User: The target is T cell receptor alpha variable 36/delta variable 7: MMKCPQALLAIFWLLLSWVSSEDKVVQSPLSLVVHEGDTVTLNCSYEVTNFRSLLWYKQEKKAPTFLFMLTSSGIEKKSGRLSSILDKKELFSILNITATQTGDSAIYLCAVE

The starting antibody Fv, numbered sequentially along each chain, is: VH: QVQLKESGPGLVAPSQSLSITCTVSGFSHTSPRDNWVRQPPGKGLEWLGMINYEGDTSYNSALKSRLSISKDNSKSQVFLKMNSLHTDDTARYYCARIRHQALLYWGQGTTLTVSS VL: DIQMTQSPASLSASVGETVTITCRASGNIYNRLAWYQQKQGKSPQLLVYYASALADGVPSRFSGSGSGTQYSLKINSLQPEDFGSYYCQHNYNSPKTFGGGTKLEIK

Folding the sequences together gives this model.
């Protein structure tokens, strides 16, 4: 049971560091290949001095598409098969994609303000 | 290179209190989060608690009533206090600092023996 | 609280063998799982974070995998320096509990 003929989905993202040299945003994994139907979990951790919000974007082409803006801990935001949470005490956000499809192949970006 | 070093009393009688200091040296980033972990002789690791840069704490649920974590940012020190010691509290006590959302930097640990 | 159940508690293997250690979380931890190696008399050392990312300097014969509540550490082609104890820990929320540990012994 080695192959899924529907495709291997490639999900990539870039590290985004906003503004000061002391600010740091780390995403994991940096790249991921999955089968259709899998659940994907993307992590974004941050170390910034004046956190205001964390944003997730999807980039299929040149311009990123907004997905979520999170400002409060413990509140799960959902949009279709995507969901996201923020934890301000632990300094991370999760983007979760259930029942992955070929249209989910994209670069996912995490930005912190 | 970040270094952590624990210092504590070594030997304490039952029912008394433990105070251990973790001194952090070297470069660190802007939002340090420090953890305490203990390991009884021959046994596994037990998470005790954490303190973040803002001073918010969280604790092991079973030990919460006896634990207090505090810090002095100006001296780069984190403190663990534990009240009402039992012989079962005999362990090596570590401080560790989070990086990559995991405990990357560990001190060498300090041994506490609780014995009459 | 999320509990971590680690297995096996002990394991004997020969140099060159491949071993797998598992951890099960009592609730979803969203790949926020770390693996540590501890040699006798030493502090723990981070091997894997985010379930599958290798820490700097960790040999590629180590690999982590899993999602949801089920996670594994695989060690390919065991070397003499790999014997010791291994622990998983979740870091999704507090308390950040450890698994019970696995002692890996040379046969």
């Amino acid at each position: 049971m080695m192959k899924c003929p529907q495709a291997l989905l490639a999900i990539f993202w870039l590290l985004l560091s906003w503004v000061s040299s002391e600010d740091k945003v780390v995403q994991s994994p940096l790249s991921l290949v999955v089968h259709e139907g899998d659940t994907v979990t993307l992590n974004c951790s941050y170390e910034v001095t004046n956190f205001r919000s964390l944003l997730w974007y999807k980039q299929e082409k040149k311009a990123p598409t907004f997905l979520f803006m999170l400002t409060s801990s413990g509140i799960e935001k959902k949009s279709g098969r995507l969901s996201s949470i923020l934890d301000k005490k632990e300094l991370f956000s999760i983007l979760n994609i259930t029942a992955t499809q070929t249209g989910d192949s994209a670069i996912y970006l995490c930005a912190v303000e | 290179q970040v270094q952590l070093k624990e210092s504590g009393p070594g030997l304490v009688a039952p029912s008394q209190s433990l105070s251990i200091t973790c001194t952090v040296s070297g470069f660190s980033h802007t939002s340090p989060r420090d953890n305490w972990v203990r390991q009884p002789p021959g046994k596994g690791l037990e998470w005790l608690g954490m303190i973040n840069y803002e001073g918010d704490t969280s604790y092991n649920s079973a030990l919460k009533s006896r634990l207090s974590i505090s810090k002095d940012n100006s001296k780069s020190q984190v403190f663990l206090k534990m009240n009402s010691l039992h012989t079962d509290d005999t362990a090596r006590y570590y401080c560790a600092r989070i990086r990559h959302q995991a405990l990357l930097y560990w001190g060498q640990g300090t041994t506490l023996t609780v014995s009459s | 609280d999320i509990q971590m159940t680690q297995s096996p508690a002990s394991l004997s293997a020969s140099v060159g063998e491949t071993v797998t250690i598992t951890c099960r979380a009592s609730g979803n931890i969203y790949n926020r799982l770390a693996w540590y190696q501890q040699k006798q008399g030493k502090s723990p050392q981070l091997l894997v974070y985010y379930a599958s990312a290798l820490a700097d300097g960790v040999p590629s014969r180590f690999s982590g995998s899993g999602s949801g509540t089920q996670y594994s550490l695989k060690i390919n082609s065991l070397q003499p320096e790999d014997f010791g104890s291994y622990y998983c820990q979740h870091n999704y929320n507090s308390p950040k509990t450890f698994g019970g540990g696995t002692k890996l012994e040379i046969k």

Model: All structures and binding effects here are inferred by computation, not observed.

User: The first design has light Y30L and Y92D. Light Tyr30 rests on target Ile94, and light Tyr92 on target Ile85, Phe92 and Ile94. Would swapping to this design improve our hit?

Model: No, it is a predicted setback, so the start remains the current lead. Light Leu30 meets target Thr41 and Ile94, but light Asp92 only grazes target Glu90 and Phe92, and the pose shifts. Replacing a ring with a charge beside hydrophobic residues is the likelier cause, though neither substitution is isolated.

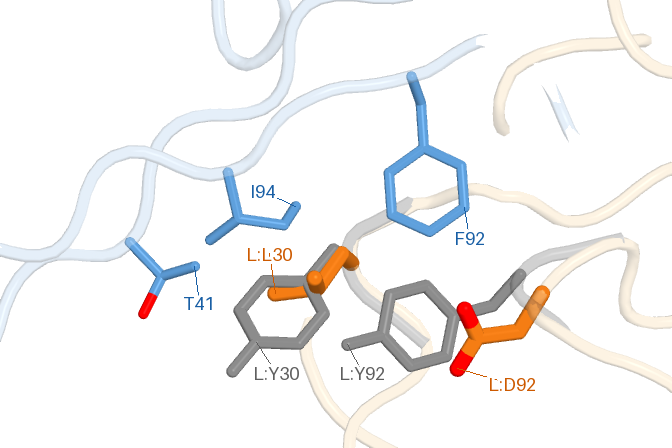
Light Y30L and Y92D near target Thr41, Phe92 and Ile94, with the old binder overlaid on the new pose, old side chains gray, new ones orange and target residues blue. These views use one predicted model apiece and draw its polar contacts as dashes; the text follows the consensus of the predictions, so the two can differ.

User: Light Y30W enlarges the ring lying against target Ile94. What is the verdict: tighter, looser or the same?

Model: About the same, as modelled, so it is not kept. Light Trp30 retains target Ile94 and adds target Thr41 and Asn96, but the wider contact brings no evident gain.

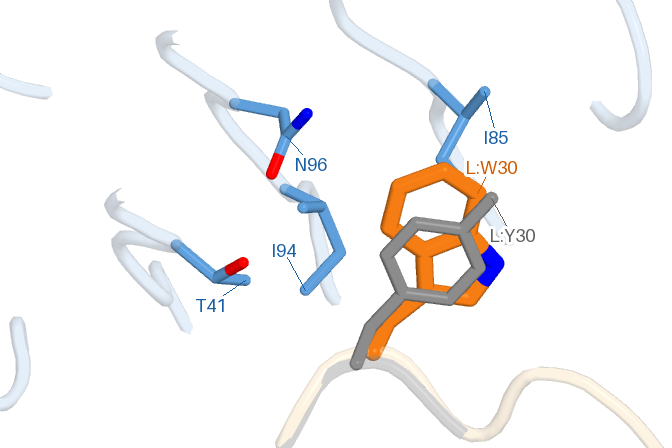
Light Y30W with target Thr41, Ile85, Ile94 and Asn96.

User: Heavy His29 has no lasting contact, while light Tyr50 lies against target Ser28 and Asn43 and hydrogen-bonds to target Ser45. Does heavy H29Y with light Y50H impair binding?

Model: No, predicted binding is left intact, and the current lead stays. Heavy Tyr29 brushes target Glu47, and light His50 hydrogen-bonds to target Ser28. A smaller polar ring may be an adequate substitute on this polar patch.

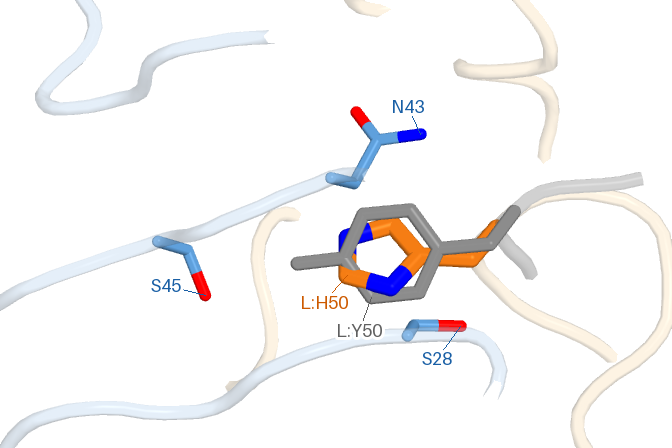
Light Y50H with target Ser28, Asn43 and Ser45.

User: Heavy Gln101 sits against target Ser45 and hydrogen-bonds to the backbone of target Glu90 and Leu91. How does binding shift, if at all, with heavy Q101I?

Model: It is predicted to shift downward. Heavy Ile101 only skims target Asn43 and Ser45. Its side chain cannot form the amide's hydrogen bonds, which probably explains the loss.

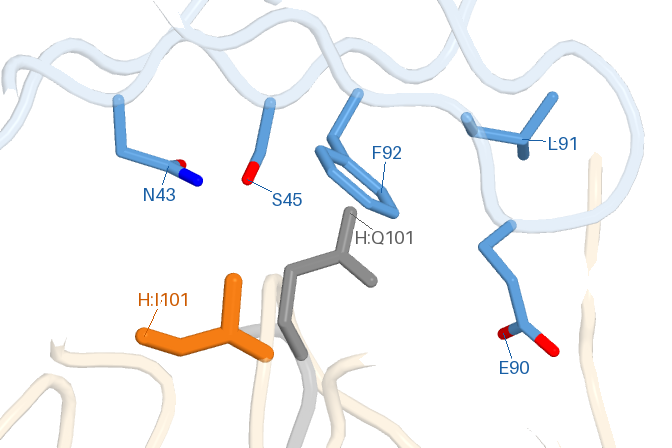
Heavy Q101I with target Asn43, Ser45, Glu90, Leu91 and Phe92.

User: Heavy Arg99 forms a salt bridge with target Glu47 but lies near the positive target Lys24. Is heavy R99E harmful or helpful?

Model: Neither, by prediction, so arginine stays. Heavy Glu99 makes no persistent contact. Losing the attraction and relieving the repulsion may roughly cancel.

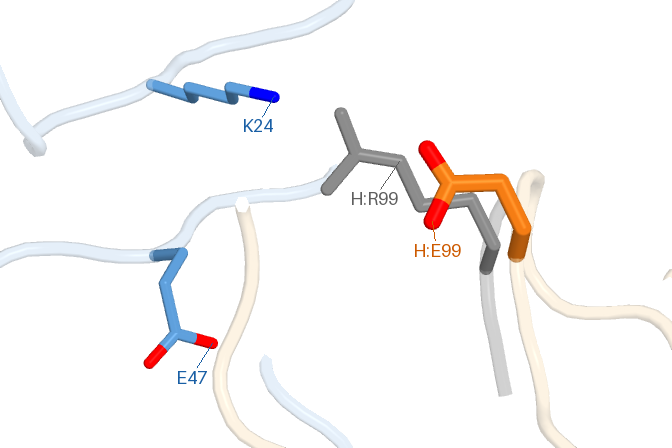
Heavy R99E with target Lys24 and Glu47.

User: Heavy Arg33 forms a salt bridge with target Glu90, hydrogen-bonds to its backbone and leans on target Leu91. Light Tyr30 touches target Ile94. How is binding affected by heavy R33K with light Y30G?

Model: Very negatively, in the prediction. The binder cannot be placed reliably, so its new contacts are unknown. Lysine may fail to reproduce arginine's hydrogen bonds, and glycine removes a packing side chain, but their effects cannot be separated.

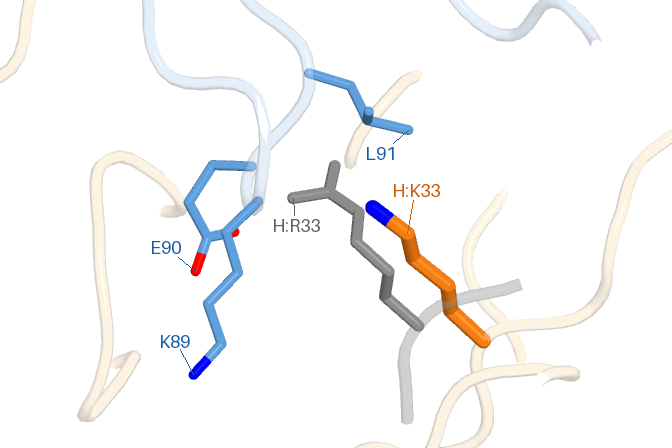
Heavy R33K with target Lys89, Glu90 and Leu91.

User: Light Y30M and Y50W replace the tyrosine on target Ile94 and the one on target Ser28, Asn43 and Ser45. Would this design improve on the current lead?

Model: No, it is a computed setback. Light Met30 touches target Thr41 instead of Ile94. Light Trp50 covers target Val26, Ser28 and Ser45 without the former hydrogen bond. Either loss could be responsible.

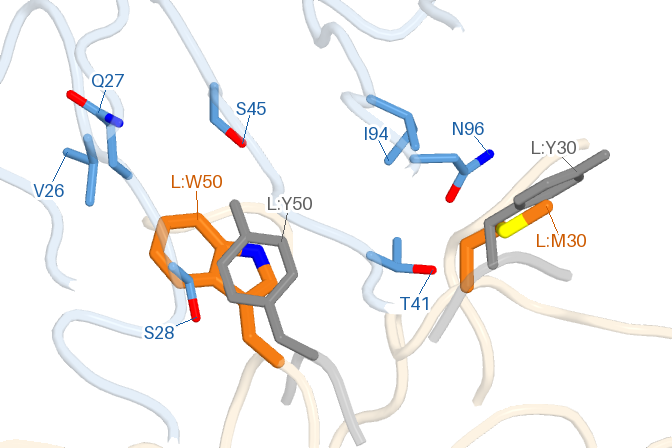
Light Y50W and Y30M with target Val26, Ser28, Thr41, Ser45 and Ile94.

User: Heavy Ser31 only grazes target Leu91, and heavy His100 has no stable contact. Give a verdict on heavy S31V with H100F: tighter, looser or the same?

Model: Tighter, as predicted, and this becomes the current lead. Heavy Val31 rests against target Glu47. Heavy Phe100 lies on target Lys24 and Val26, and its backbone hydrogen-bonds to target Glu47. The added nonpolar packing seems to outweigh the loss of heavy Arg33's salt bridge to target Glu90, though the credit belongs to the pair.

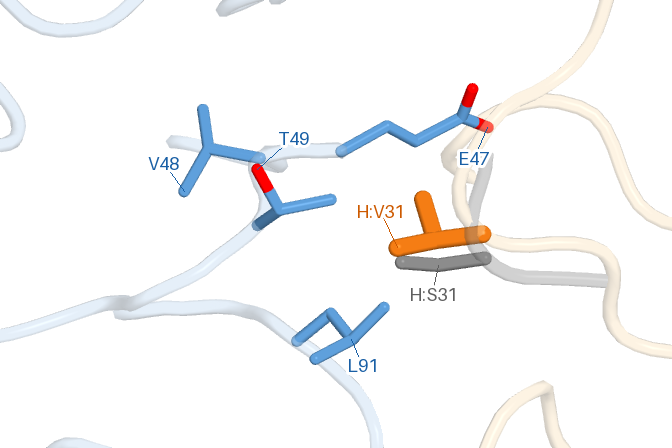
Heavy S31V with target Glu47, Val48, Thr49 and Leu91.

User: Heavy Arg99 still pairs with target Glu47 near target Lys24, and light Tyr49, in the framework, makes no regular contact. Does heavy R99P with light Y49P impair binding?

Model: Yes, predicted binding is severely impaired, and no dependable pose emerges. Since glutamate is tolerated at heavy 99 in the starting design, proline distorting the loop or framework is a likelier cause than the missing salt bridge.

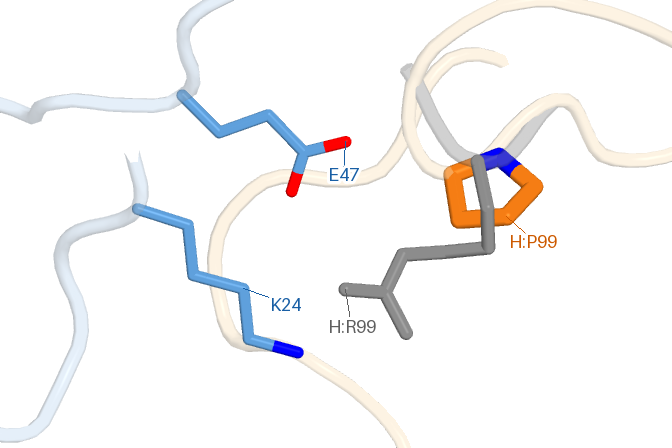
Heavy R99P with target Lys24 and Glu47.

User: Heavy Asn52 makes slight contact with target Lys89. Can you tell me how binding shifts with heavy N52D?

Model: It shifts upward in the model, making this the current lead. Heavy Asp52 still only brushes target Lys89. Elsewhere, heavy Arg33 gains a salt bridge to target Glu47, and heavy Gln101 gains hydrogen bonds to target Ser28 and Asn43. Attraction to the lysine may help settle the interface, but the local contact alone does not explain the gain.

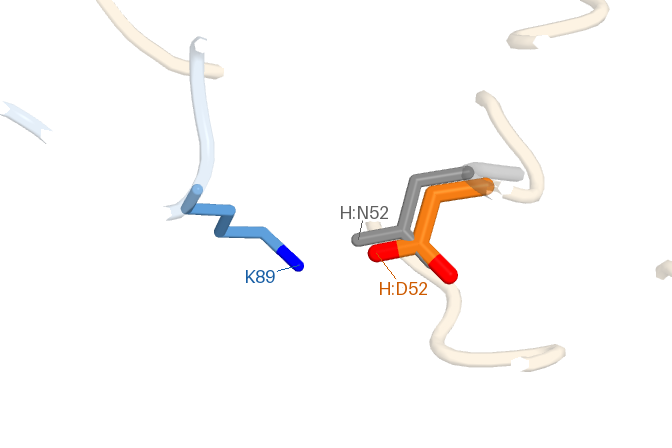
Heavy N52D with target Lys89.

User: Heavy Gln101 now bonds to target Ser28 and Asn43 while resting on target Ser45. Is heavy Q101L harmful or helpful?

Model: Harmful, the prediction suggests. Heavy Leu101 only skims target Ser45, Tyr46, Glu47 and Leu91. The pose moves, taking heavy Val31 off target Glu47 and heavy Phe100 off target Val26. As with isoleucine, a hydrocarbon seems a poor replacement for the amide.

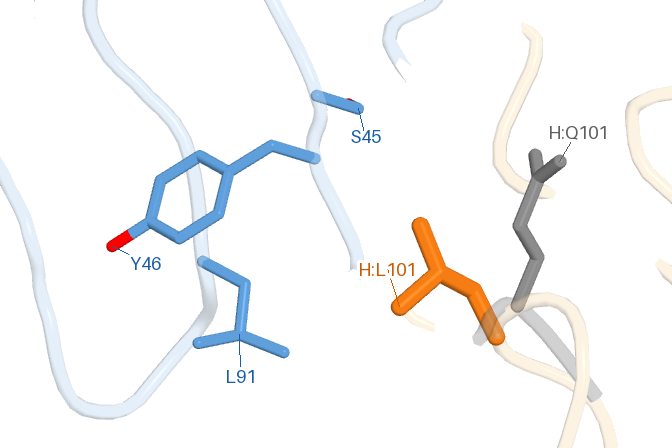
Heavy Q101L with target Ser45, Tyr46 and Leu91, the old binder overlaid on the new pose.

User: Heavy Phe100 now nestles among target Lys24, Val26, Ser45, Tyr46 and Glu47, with a backbone hydrogen bond to the last. How is binding affected by heavy F100Y?

Model: Negatively, as computed. Heavy Tyr100 keeps only target Val26. Heavy Arg33 switches its salt bridge from target Glu47 to Glu90, and heavy Gln101 loses its bond to target Ser28. The added hydroxyl probably keeps the ring from seating as before.

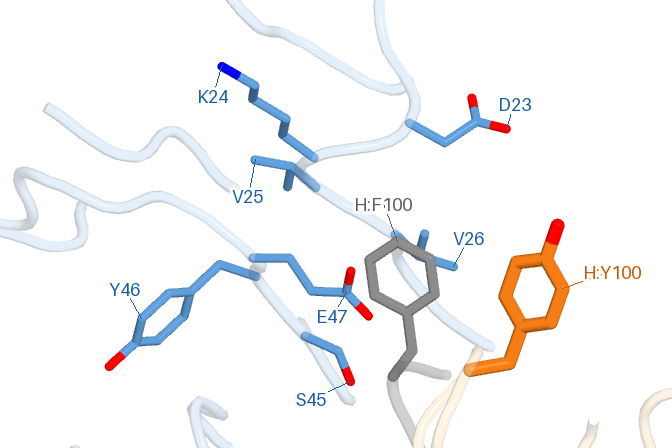
Heavy F100Y with target Lys24, Val26, Ser45, Tyr46 and Glu47.

User: Heavy F100V removes that same ring, and light R32Y replaces an arginine that hydrogen-bonds to target Asn43 and Ser45 and touches target Phe92. Would swapping the current lead for this design be an improvement?

Model: No, a setback is expected. Heavy Val100 reaches only target Val26. Light Tyr32 bonds to target Asn43 and lies against target Phe92 and Ile94, but the bond to target Ser45 disappears, as do heavy Gln101's bonds to target Ser28 and Asn43. Valine may be too small, and tyrosine may disturb the polar network.

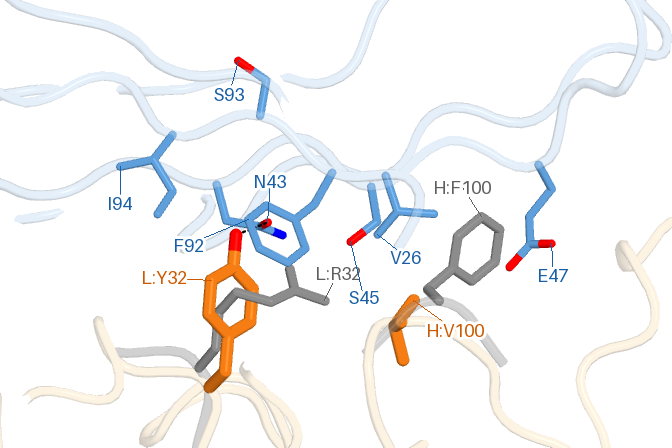
Light R32Y and heavy F100V with target Val26, Asn43, Ser45, Glu47, Phe92 and Ile94.

User: Heavy Ser58 grazes target Lys89, and heavy Gln101 engages target Ser28, Asn43 and Ser45. Is binding tighter, looser or the same with heavy S58Q and Q101Y?

Model: Far looser, by prediction, with no trustworthy pose to read contacts from. A bulky ring may not fit the site at heavy 101, though heavy S58Q could contribute.

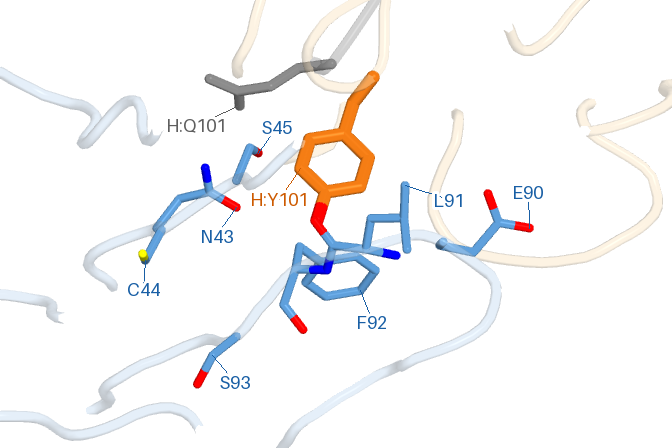
Heavy Q101Y overlaid on the earlier design's pose, with target Asn43, Ser45, Glu90, Leu91 and Phe92.

User: Heavy Glu54 has no consistent contact, and light Tyr30 now rests on target Thr41 and Ile94. Does heavy E54K with light Y30W impair binding?

Model: No, it improves predicted binding, and both substitutions join the current lead. Light Trp30 touches the same residues, heavy Lys54 still has no regular partner, and heavy Val31 gains contact with target Thr49. Light Y30W alone is neutral in the starting design, which hints at a longer-range charge effect from the lysine. However, the background differs, and the contacts do not settle the cause.

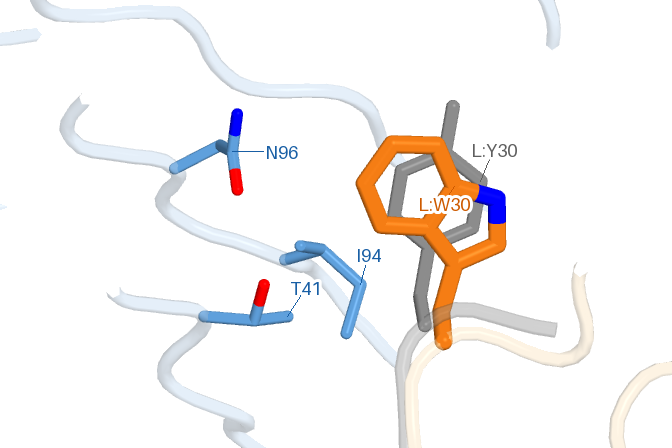
Light Y30W with target Thr41, Ile94 and Asn96.

User: Which design is best overall?

Model: The one carrying heavy S31V, N52D, E54K and H100F with light Y30W. It has a confidently modelled interface and is predicted to bind far better than the start.

Its sequence is: VH: QVQLKESGPGLVAPSQSLSITCTVSGFSHTVPRDNWVRQPPGKGLEWLGMIDYKGDTSYNSALKSRLSISKDNSKSQVFLKMNSLHTDDTARYYCARIRFQALLYWGQGTTLTVSS VL: DIQMTQSPASLSASVGETVTITCRASGNIWNRLAWYQQKQGKSPQLLVYYASALADGVPSRFSGSGSGTQYSLKINSLQPEDFGSYYCQHNYNSPKTFGGGTKLEIK

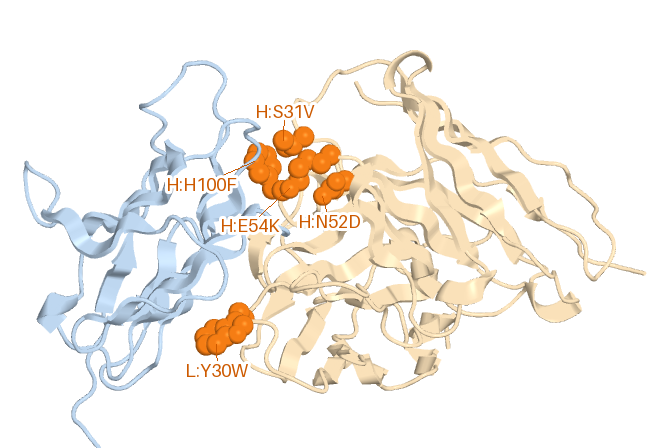
The whole final complex, with the target pale blue, the binder pale orange and side chains that differ from the start as orange spheres.

User: What does this target want from a binder?

Model: The predictions favor phenylalanine at heavy 100, against target Lys24, Val26 and Ser45 through Glu47, and glutamine at heavy 101, bonding to target Ser28 and Asn43. They also favor aspartate at heavy 52, near target Lys89. Valine at heavy 31, lysine at heavy 54 and tryptophan at light 30 improve the design only as members of pairs, so their individual worth is uncertain.

In the favored interface, heavy Arg33 and light Lys96 supply positive charges for target Glu47 and Glu90, while heavy Arg99 appears more dispensable. Light Arg32 and Tyr50 provide hydrogen bonds along the target strand from Thr41 to Ser45, and aromatic rings at light 30 and 92 cover target Ile94 and Phe92.

The predictions disfavor hydrophobic replacements at heavy 101 and tyrosine at heavy 100. With less certainty, because the substitutions come in pairs, they also argue against shrinking heavy 100, replacing heavy Arg33 or light Arg32, removing the rings at light 30 and 92, enlarging light 50, and putting proline at heavy 99 or light 49.